The target is the flagellar transcriptional activator FlhD from Janthinobacterium.

Target sequence: MDNDHVFNSVQWMNFQLLTLIHSNLKTNPAATAYSFRLTKEQCTRLLKMSFTDIQTIAANMTGESLFLPRDDLLQLLDAPAGLASILSAVRKHVPPGSRMEPGMAMSS

Starting binder sequence: SKEIERLKLQIANMKAVSREVARILRAQIAEDEAAGSSESEIEKLKKLLKSHEESGKYNIKMKKKELEEAIARSN

A model of the two together, with the target as the first chain:
């Protein structure tokens, strides 16, 4: 195995999600921003990134997710499947960091 | 069992996401080649595509090992 070229699972996840968000922002910016709770500033910055910029960020985050769980995750996990979908839709208007300080609790 | 079915779904999803990211990278390489972009930038993208594909092989292999272990536990 050539370790110099292989992302671990966290790095690989970060790289893939950023790449997909970046691509979707190009084709469907409003829906993508809504789905991922992105601010206008975040969308602008993500669209200016090259794929090698995305690679660099993923490489630098060796054990740290760039994406935090939503604050209602446990509520959604405990809900019946049909209800979880409904609860998820209602809560999309509250970004994870909007009610808490940066660096939310280490519960995730 | 729920664990085995979850792992099978996870592996299928990992493969699908990996293929889509690879498609996006290949599309960018093709676009840059057609536009006559810098040789250096195109080479970086090709190395990135290779790195992504190798990372996918590794991570999917590790998840398949989890599946094999789960199957062994259920026997």
């Amino acid at each position: 195995m050539d370790n110099d070229h292989v992302f671990n699972s966290v790095q690989w996840m970060n790289f893939q999600l950023l790449t997909l968000i970046h691509s979707n922002l190009k084709t469907n910016p409003a829906a993508t921003a809504y789905s991922f709770r992105l601010t206008k500033e975040q969308c602008t910055r993500l669209l200016k990134m090259s794929f090698t910029d995305i690679q660099t960020i993923a490489a630098n985050m060796t054990g740290e997710s760039l994406f935090l769980p939503r604050d209602d995750l446990l509520q959604l996990l405990d809900a019946p499947a049909g209800l979880a979908s409904i609860l998820s839709a209602v809560r999309k208007h509250v970004p994870p960091g909007s009610r808490m300080e940066p660096g939310m609790a280490m519960s995730s | 069992s729920k664990e085995i079915e979850r792992l099978k779904l996870q592996i299928a999803n990992m493969k699908a996401v990996s293929r889509e990211v690879a498609r996006i990278l290949r599309a960018q390489i093709a676009e840059d080649e057609a536009a006559g972009s810098s040789e250096s930038e195109i080479e970086k993208l090709k190395k990135l595509l290779k790195s992504h594909e190798e990372s996918g092989k590794y991570n999917i292999k590790m998840k398949k090992k989890e599946l094999e272990e789960a199957i062994a536990r259920s026997n």

All structures and effects described here are computed predictions, not measurements.

What does N59D+I60V, in the binder's second helix, do to the starting design? Predicted affinity falls sharply, and the model cannot place the binder reliably. N59 originally hydrogen-bonds to the backbone of target F7 and S9, and both N59 and I60 lie against target W12. Aspartate lacks the amide's hydrogen-bond donor and valine has less reach, so either could be responsible.

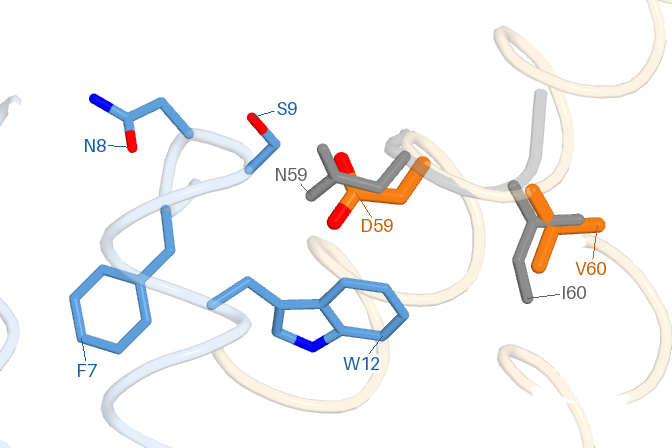
N59D+I60V is overlaid on the earlier pose near target F7, N8, S9 and W12, with old side chains gray, new ones orange and target residues blue. Dashes in these pictures mark polar contacts in a single prediction; the text goes by what most predictions agree on, which may be fewer bonds.

How does E20D+S51D, with a substitution in each helix, compare? The predicted effect is about neutral, so the starting design remains the current lead. The shorter D20 only grazes target L20, while binder position 51 trades a hydrogen bond to the target's H5 backbone for one to target Q55. Neither original contact appears essential.

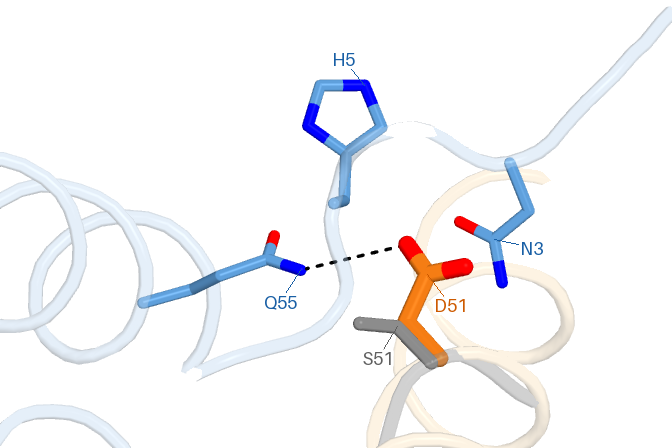
S51D is shown with target N3, H5 and Q55.

What happens with Q28V+H52M? The calculation strongly disfavors the pair and finds no dependable binding arrangement. In the current lead, Q28 rests on target F51, and H52 hydrogen-bonds to target W12 while packing against W12, F15 and Q16. Methionine offers neither the ring nor its polar nitrogens, a plausible cost, though the shorter valine may also contribute.

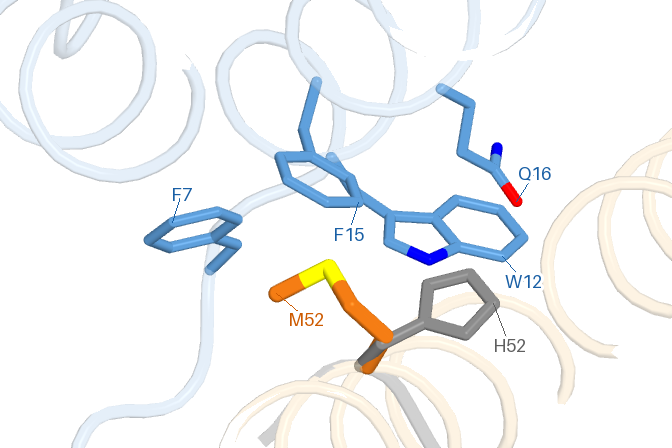
H52M is shown with target F7, W12, F15 and Q16.

Where does S18A+M62K take the design? This step is predicted to improve binding and becomes the current lead. In the first helix, A18 keeps serine's contact with target W12 and adds a backbone hydrogen bond to target Q16, although binder M14 loses touch with W12. Position 62 has no consistent target contact before or after. Alanine may help by stabilizing the helix and fitting beside the tryptophan, but its effect is not isolated.

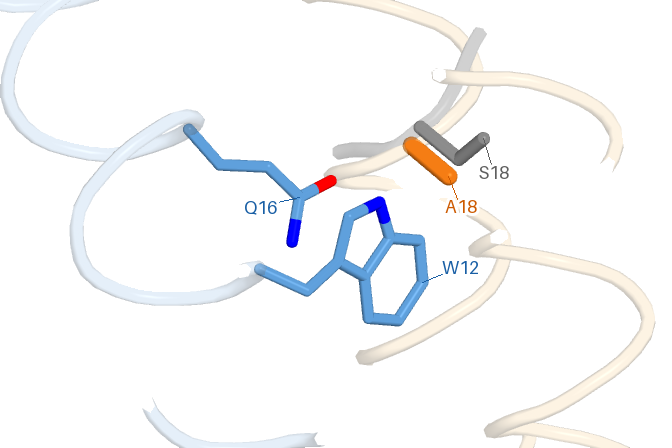
S18A is shown with target W12 and Q16.

What follows from I24L+S51A? Predicted affinity falls. I24, in the first helix, reaches target T19, L20, S23 and F51, whereas leucine retains only S23. A51 rests against target H5 but lacks serine's hydrogen bond, and binder V21 gains contact with target F15. The shrunken footprint at position 24 is a likely cost, possibly compounded by the missing bond.

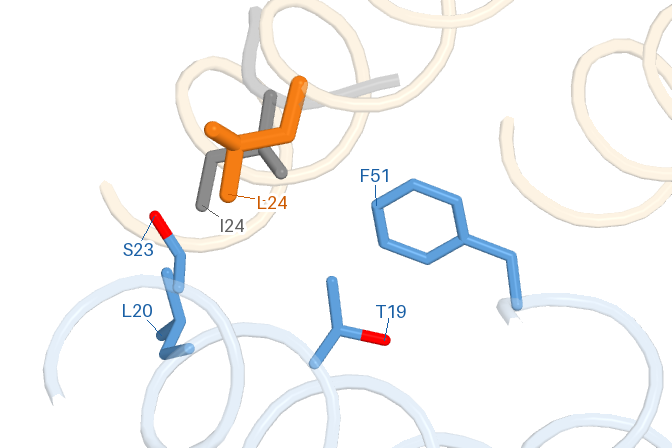
I24L is shown with target T19, L20, S23 and F51.

And when the pairing is I24L+K50L? The predicted effect is negative, and the current lead stays. L24 again touches only target S23, while position 50 gives up just a glancing contact with target D4. The repeated pattern suggests that isoleucine's branching close to the backbone fits this patch better than leucine's shape, despite their equal size.

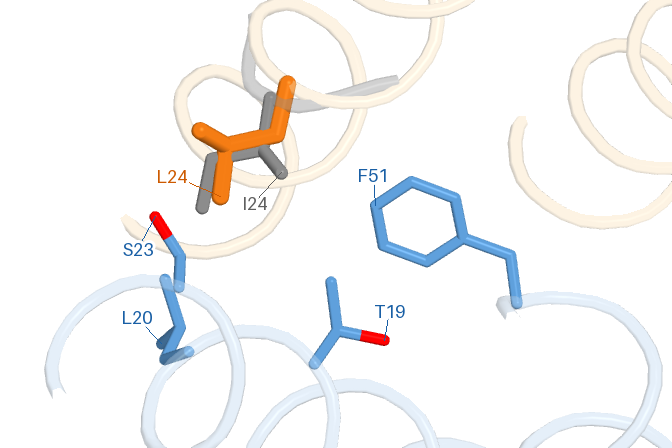
I24L is shown beside target T19, L20, S23 and F51.

How does the second helix respond to S51L+E54A? Predicted affinity rises greatly, making this the current lead. Binder position 51 exchanges its hydrogen bond to the target's H5 backbone for packing against target V6, F7 and Q55. Position 54 merely brushes target V6 either way. Leucine covering the nonpolar loop residues is the likeliest explanation, although alanine could also help by favoring a helix or removing a charge.

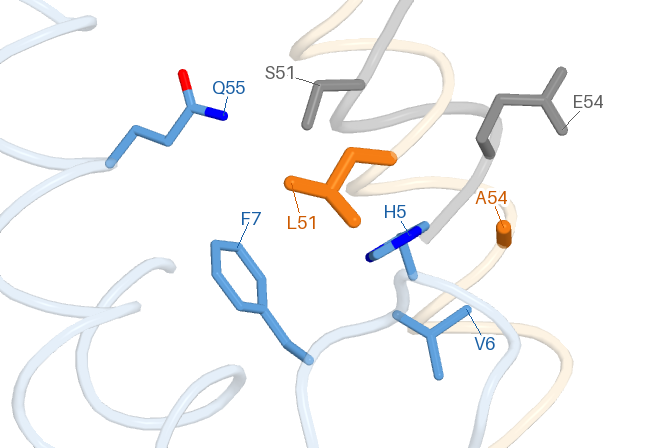
S51L+E54A is shown with target H5, V6, F7 and Q55.

What is the effect of L45F+I60E, both in the second helix? It is computed to be highly unfavorable. F45 lies against target F51 as leucine does, but E60 abandons target W12, and binder A18 loses its backbone hydrogen bond to target Q16. Replacing nonpolar cover on the tryptophan with a charge probably hurts, though the bulkier F45 could share the blame.

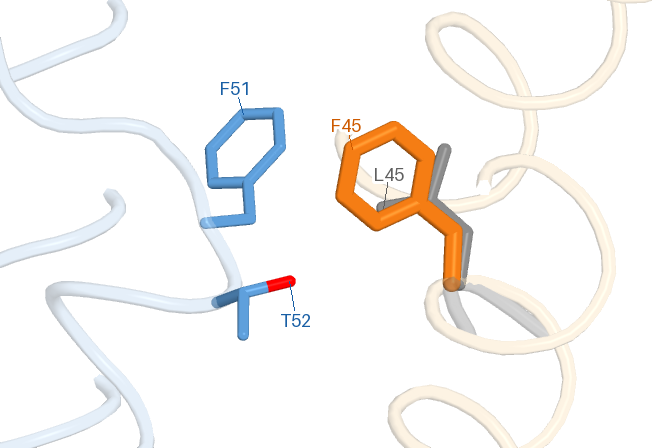
L45F is shown with target F51 and T52.

How does E20Q+H52F fare? The pair is predicted to impair binding. Q20 still meets target L20, and F52 keeps histidine's packing against target W12, F15 and Q16 but cannot hydrogen-bond to W12. Binder L51 also loses target Q55, while binder M14 and V21 pick up target W12 and F15, respectively. A ring alone seems insufficient at position 52.

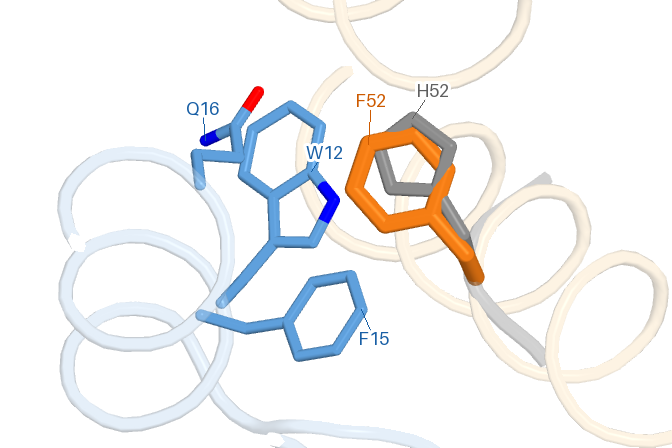
H52F is shown with target W12, F15 and Q16.

What comes of S55P+I60S in the second helix? The predicted effect is strongly negative, with no trustworthy model of the complex. In the current lead, binder S55 hydrogen-bonds to the target's F7 backbone and nestles against F7 and W12. Proline removes that hydroxyl and tends to disrupt helices, while serine at position 60 would offer the tryptophan little nonpolar surface.

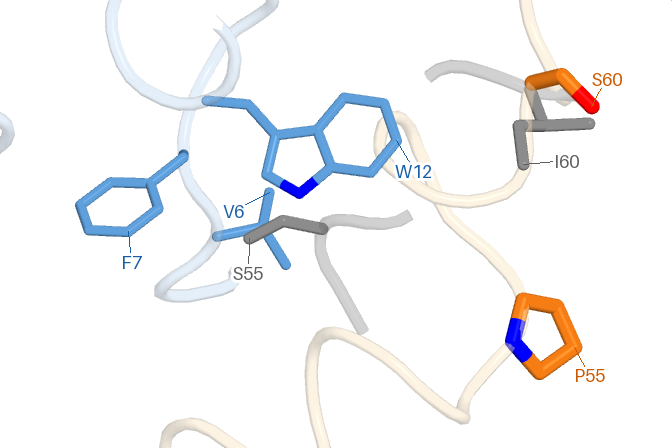
S55P+I60S is overlaid on the earlier pose near target V6, F7 and W12.

What does the calculation make of L9A+L48K? It heavily disfavors this step and leaves the binder's placement uncertain. Binder L9 has no regular contact with the target, but L48 sits against target F15, F51 and Q55. Putting lysine's charge between those aromatic rings is the more likely problem, although L9A could affect the binder's own fold.

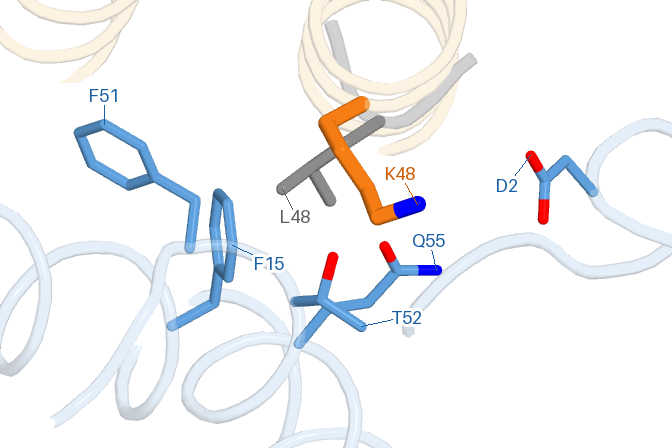
L48K is shown with target D2, F15, F51, T52 and Q55.

How does L9W+H52N compare with the current lead? Predicted affinity drops. Binder position 9 stays off the interface. N52 preserves the hydrogen bond to target W12 and the contact with F15, but no longer packs against W12 or Q16. Binder L25 loses target F15, while I24 regains target L20. Taken with the phenylalanine variant, this suggests that histidine is valuable for supplying a ring and a hydrogen bond together.

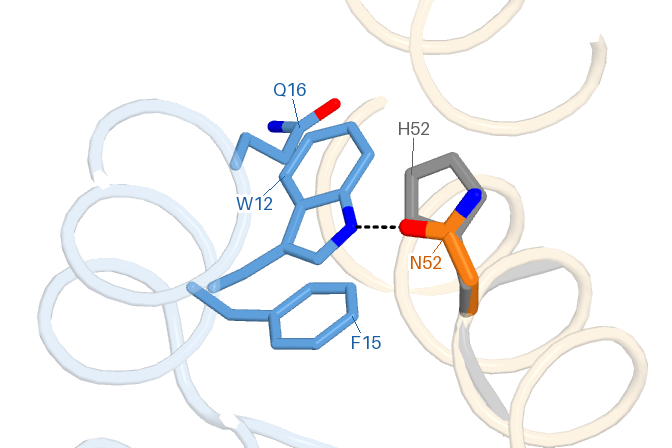
H52N is shown with target W12, F15 and Q16.

What happens with V21F+Y58S, which alters both helices? The pair is predicted to impair binding severely, and no convincing complex emerges. In the current lead, V21 fits against target Q16, T19 and L20, and Y58 covers target V6. Phenylalanine may crowd the target helix, while serine would probably leave V6 exposed. The two effects cannot be separated here.

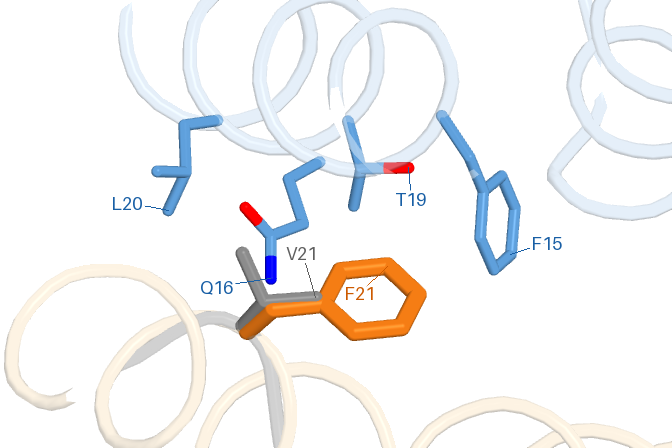
V21F is shown with target F15, Q16, T19 and L20.

Where does N13T+L51W leave the design? Predicted affinity falls steeply. Binder position 13 has no lasting target contact in either form. W51 keeps leucine's contacts with target V6 and F7, but touches H5 in place of Q55. Tryptophan may be too bulky to bridge the target's loop and helix as leucine does, though threonine could also weaken the binder's first helix.

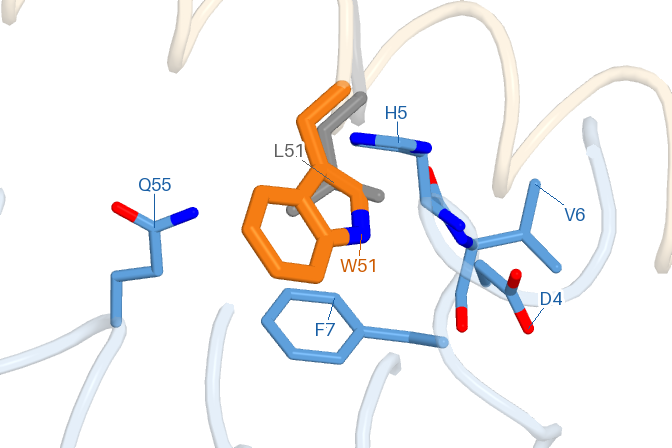
L51W is shown with target D4, H5, V6, F7 and Q55.

What is the result of L48F+S55Y in the second helix? It is computed to be very unfavorable, and the model settles on no reliable arrangement. Binder L48 normally lies against target F15, F51 and Q55, and binder S55 against target F7 and W12. Both sites already adjoin aromatic side chains, so added rings probably overfill them. Tyrosine is also unlikely to reproduce serine's short hydrogen bond to the target backbone.

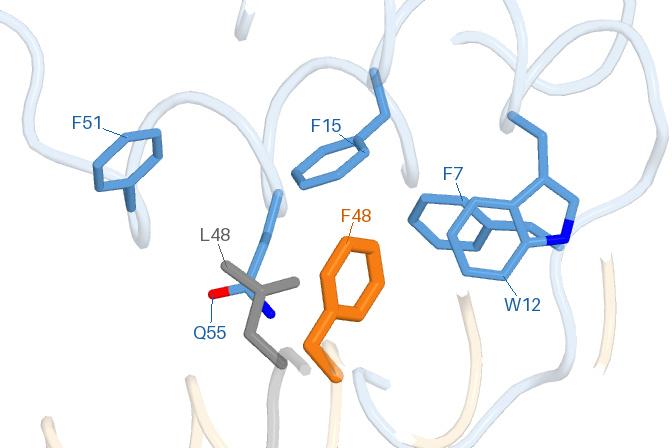
L48F is shown with target F7, W12, F15, F51 and Q55.

How does Y58L+I60R, in the same helix, perform? The calculation disfavors it by a wide margin. L58 maintains tyrosine's contact with target V6, but R60 only skims target W12, and binder I24 regaining target L20 does not compensate. Every variant replacing I60 scores poorly, which suggests that the tryptophan needs isoleucine's nonpolar bulk, although each carries another substitution.

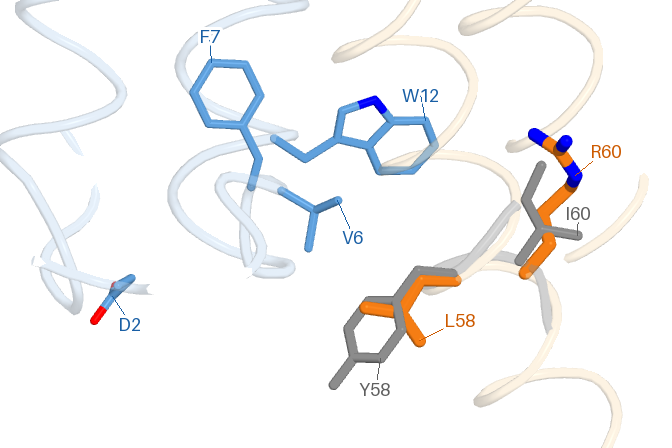
Y58L+I60R is shown with target D2, V6, F7 and W12.

What about V21I+S55T, which adds a carbon at each site? The predicted effect is large and negative. I21 keeps target Q16, T19 and L20, and T55 retains serine's contacts while adding target V6. Elsewhere, however, binder A18 and N59 lose their hydrogen bonds to target Q16 and F7, respectively, and binder E20 leaves target L20. The extra bulk may nudge a close-fitting interface out of alignment.

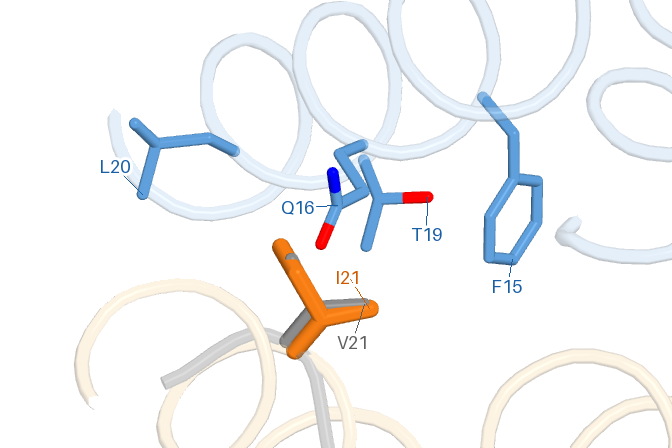
V21I is shown with target F15, Q16, T19 and L20.

The best design overall carries S18A+M62K and S51L+E54A. It has a confidently modelled interface and is predicted to bind far better than the starting design.

Final binder sequence: SKEIERLKLQIANMKAVAREVARILRAQIAEDEAAGSSESEIEKLKKLLKLHEASGKYNIKKKKKELEEAIARSN

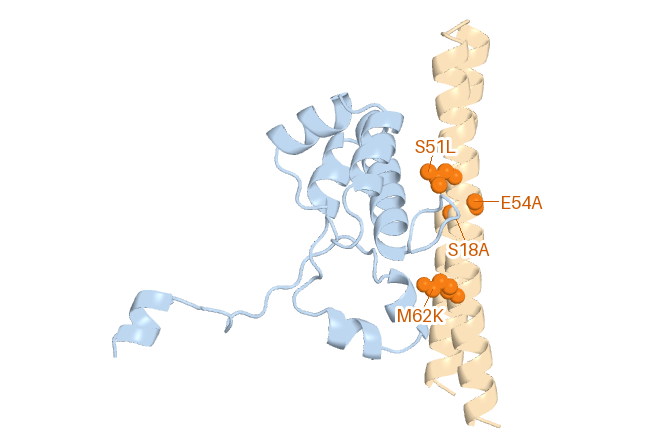
The final complex shows the target in pale blue and the binder in pale orange, with side chains that differ from the start as orange spheres.

The predictions favor a binder that covers the target's aromatic residues with closely fitting side chains. Around target W12, they favor a small A18, nonpolar I60 and H52, which provides both a ring and a hydrogen bond. Along the target's V6–S9 stretch, they favor medium-sized, nonpolar L51, Y58 over V6, and compact polar S55 and N59 bonding to the backbone. Against target F15 and F51, they favor aliphatic side chains from binder L25, L45 and L48, with V21 and I24 fitting along the target's Q16–S23 helix.

The predictions argue against charges at binder positions 48, 59 and 60, extra bulk at 21, 48 and 55, proline at 55, leucine at 24, tryptophan at 51 and replacement of H52. Because all substitutions come in pairs, each single-position preference remains an inference.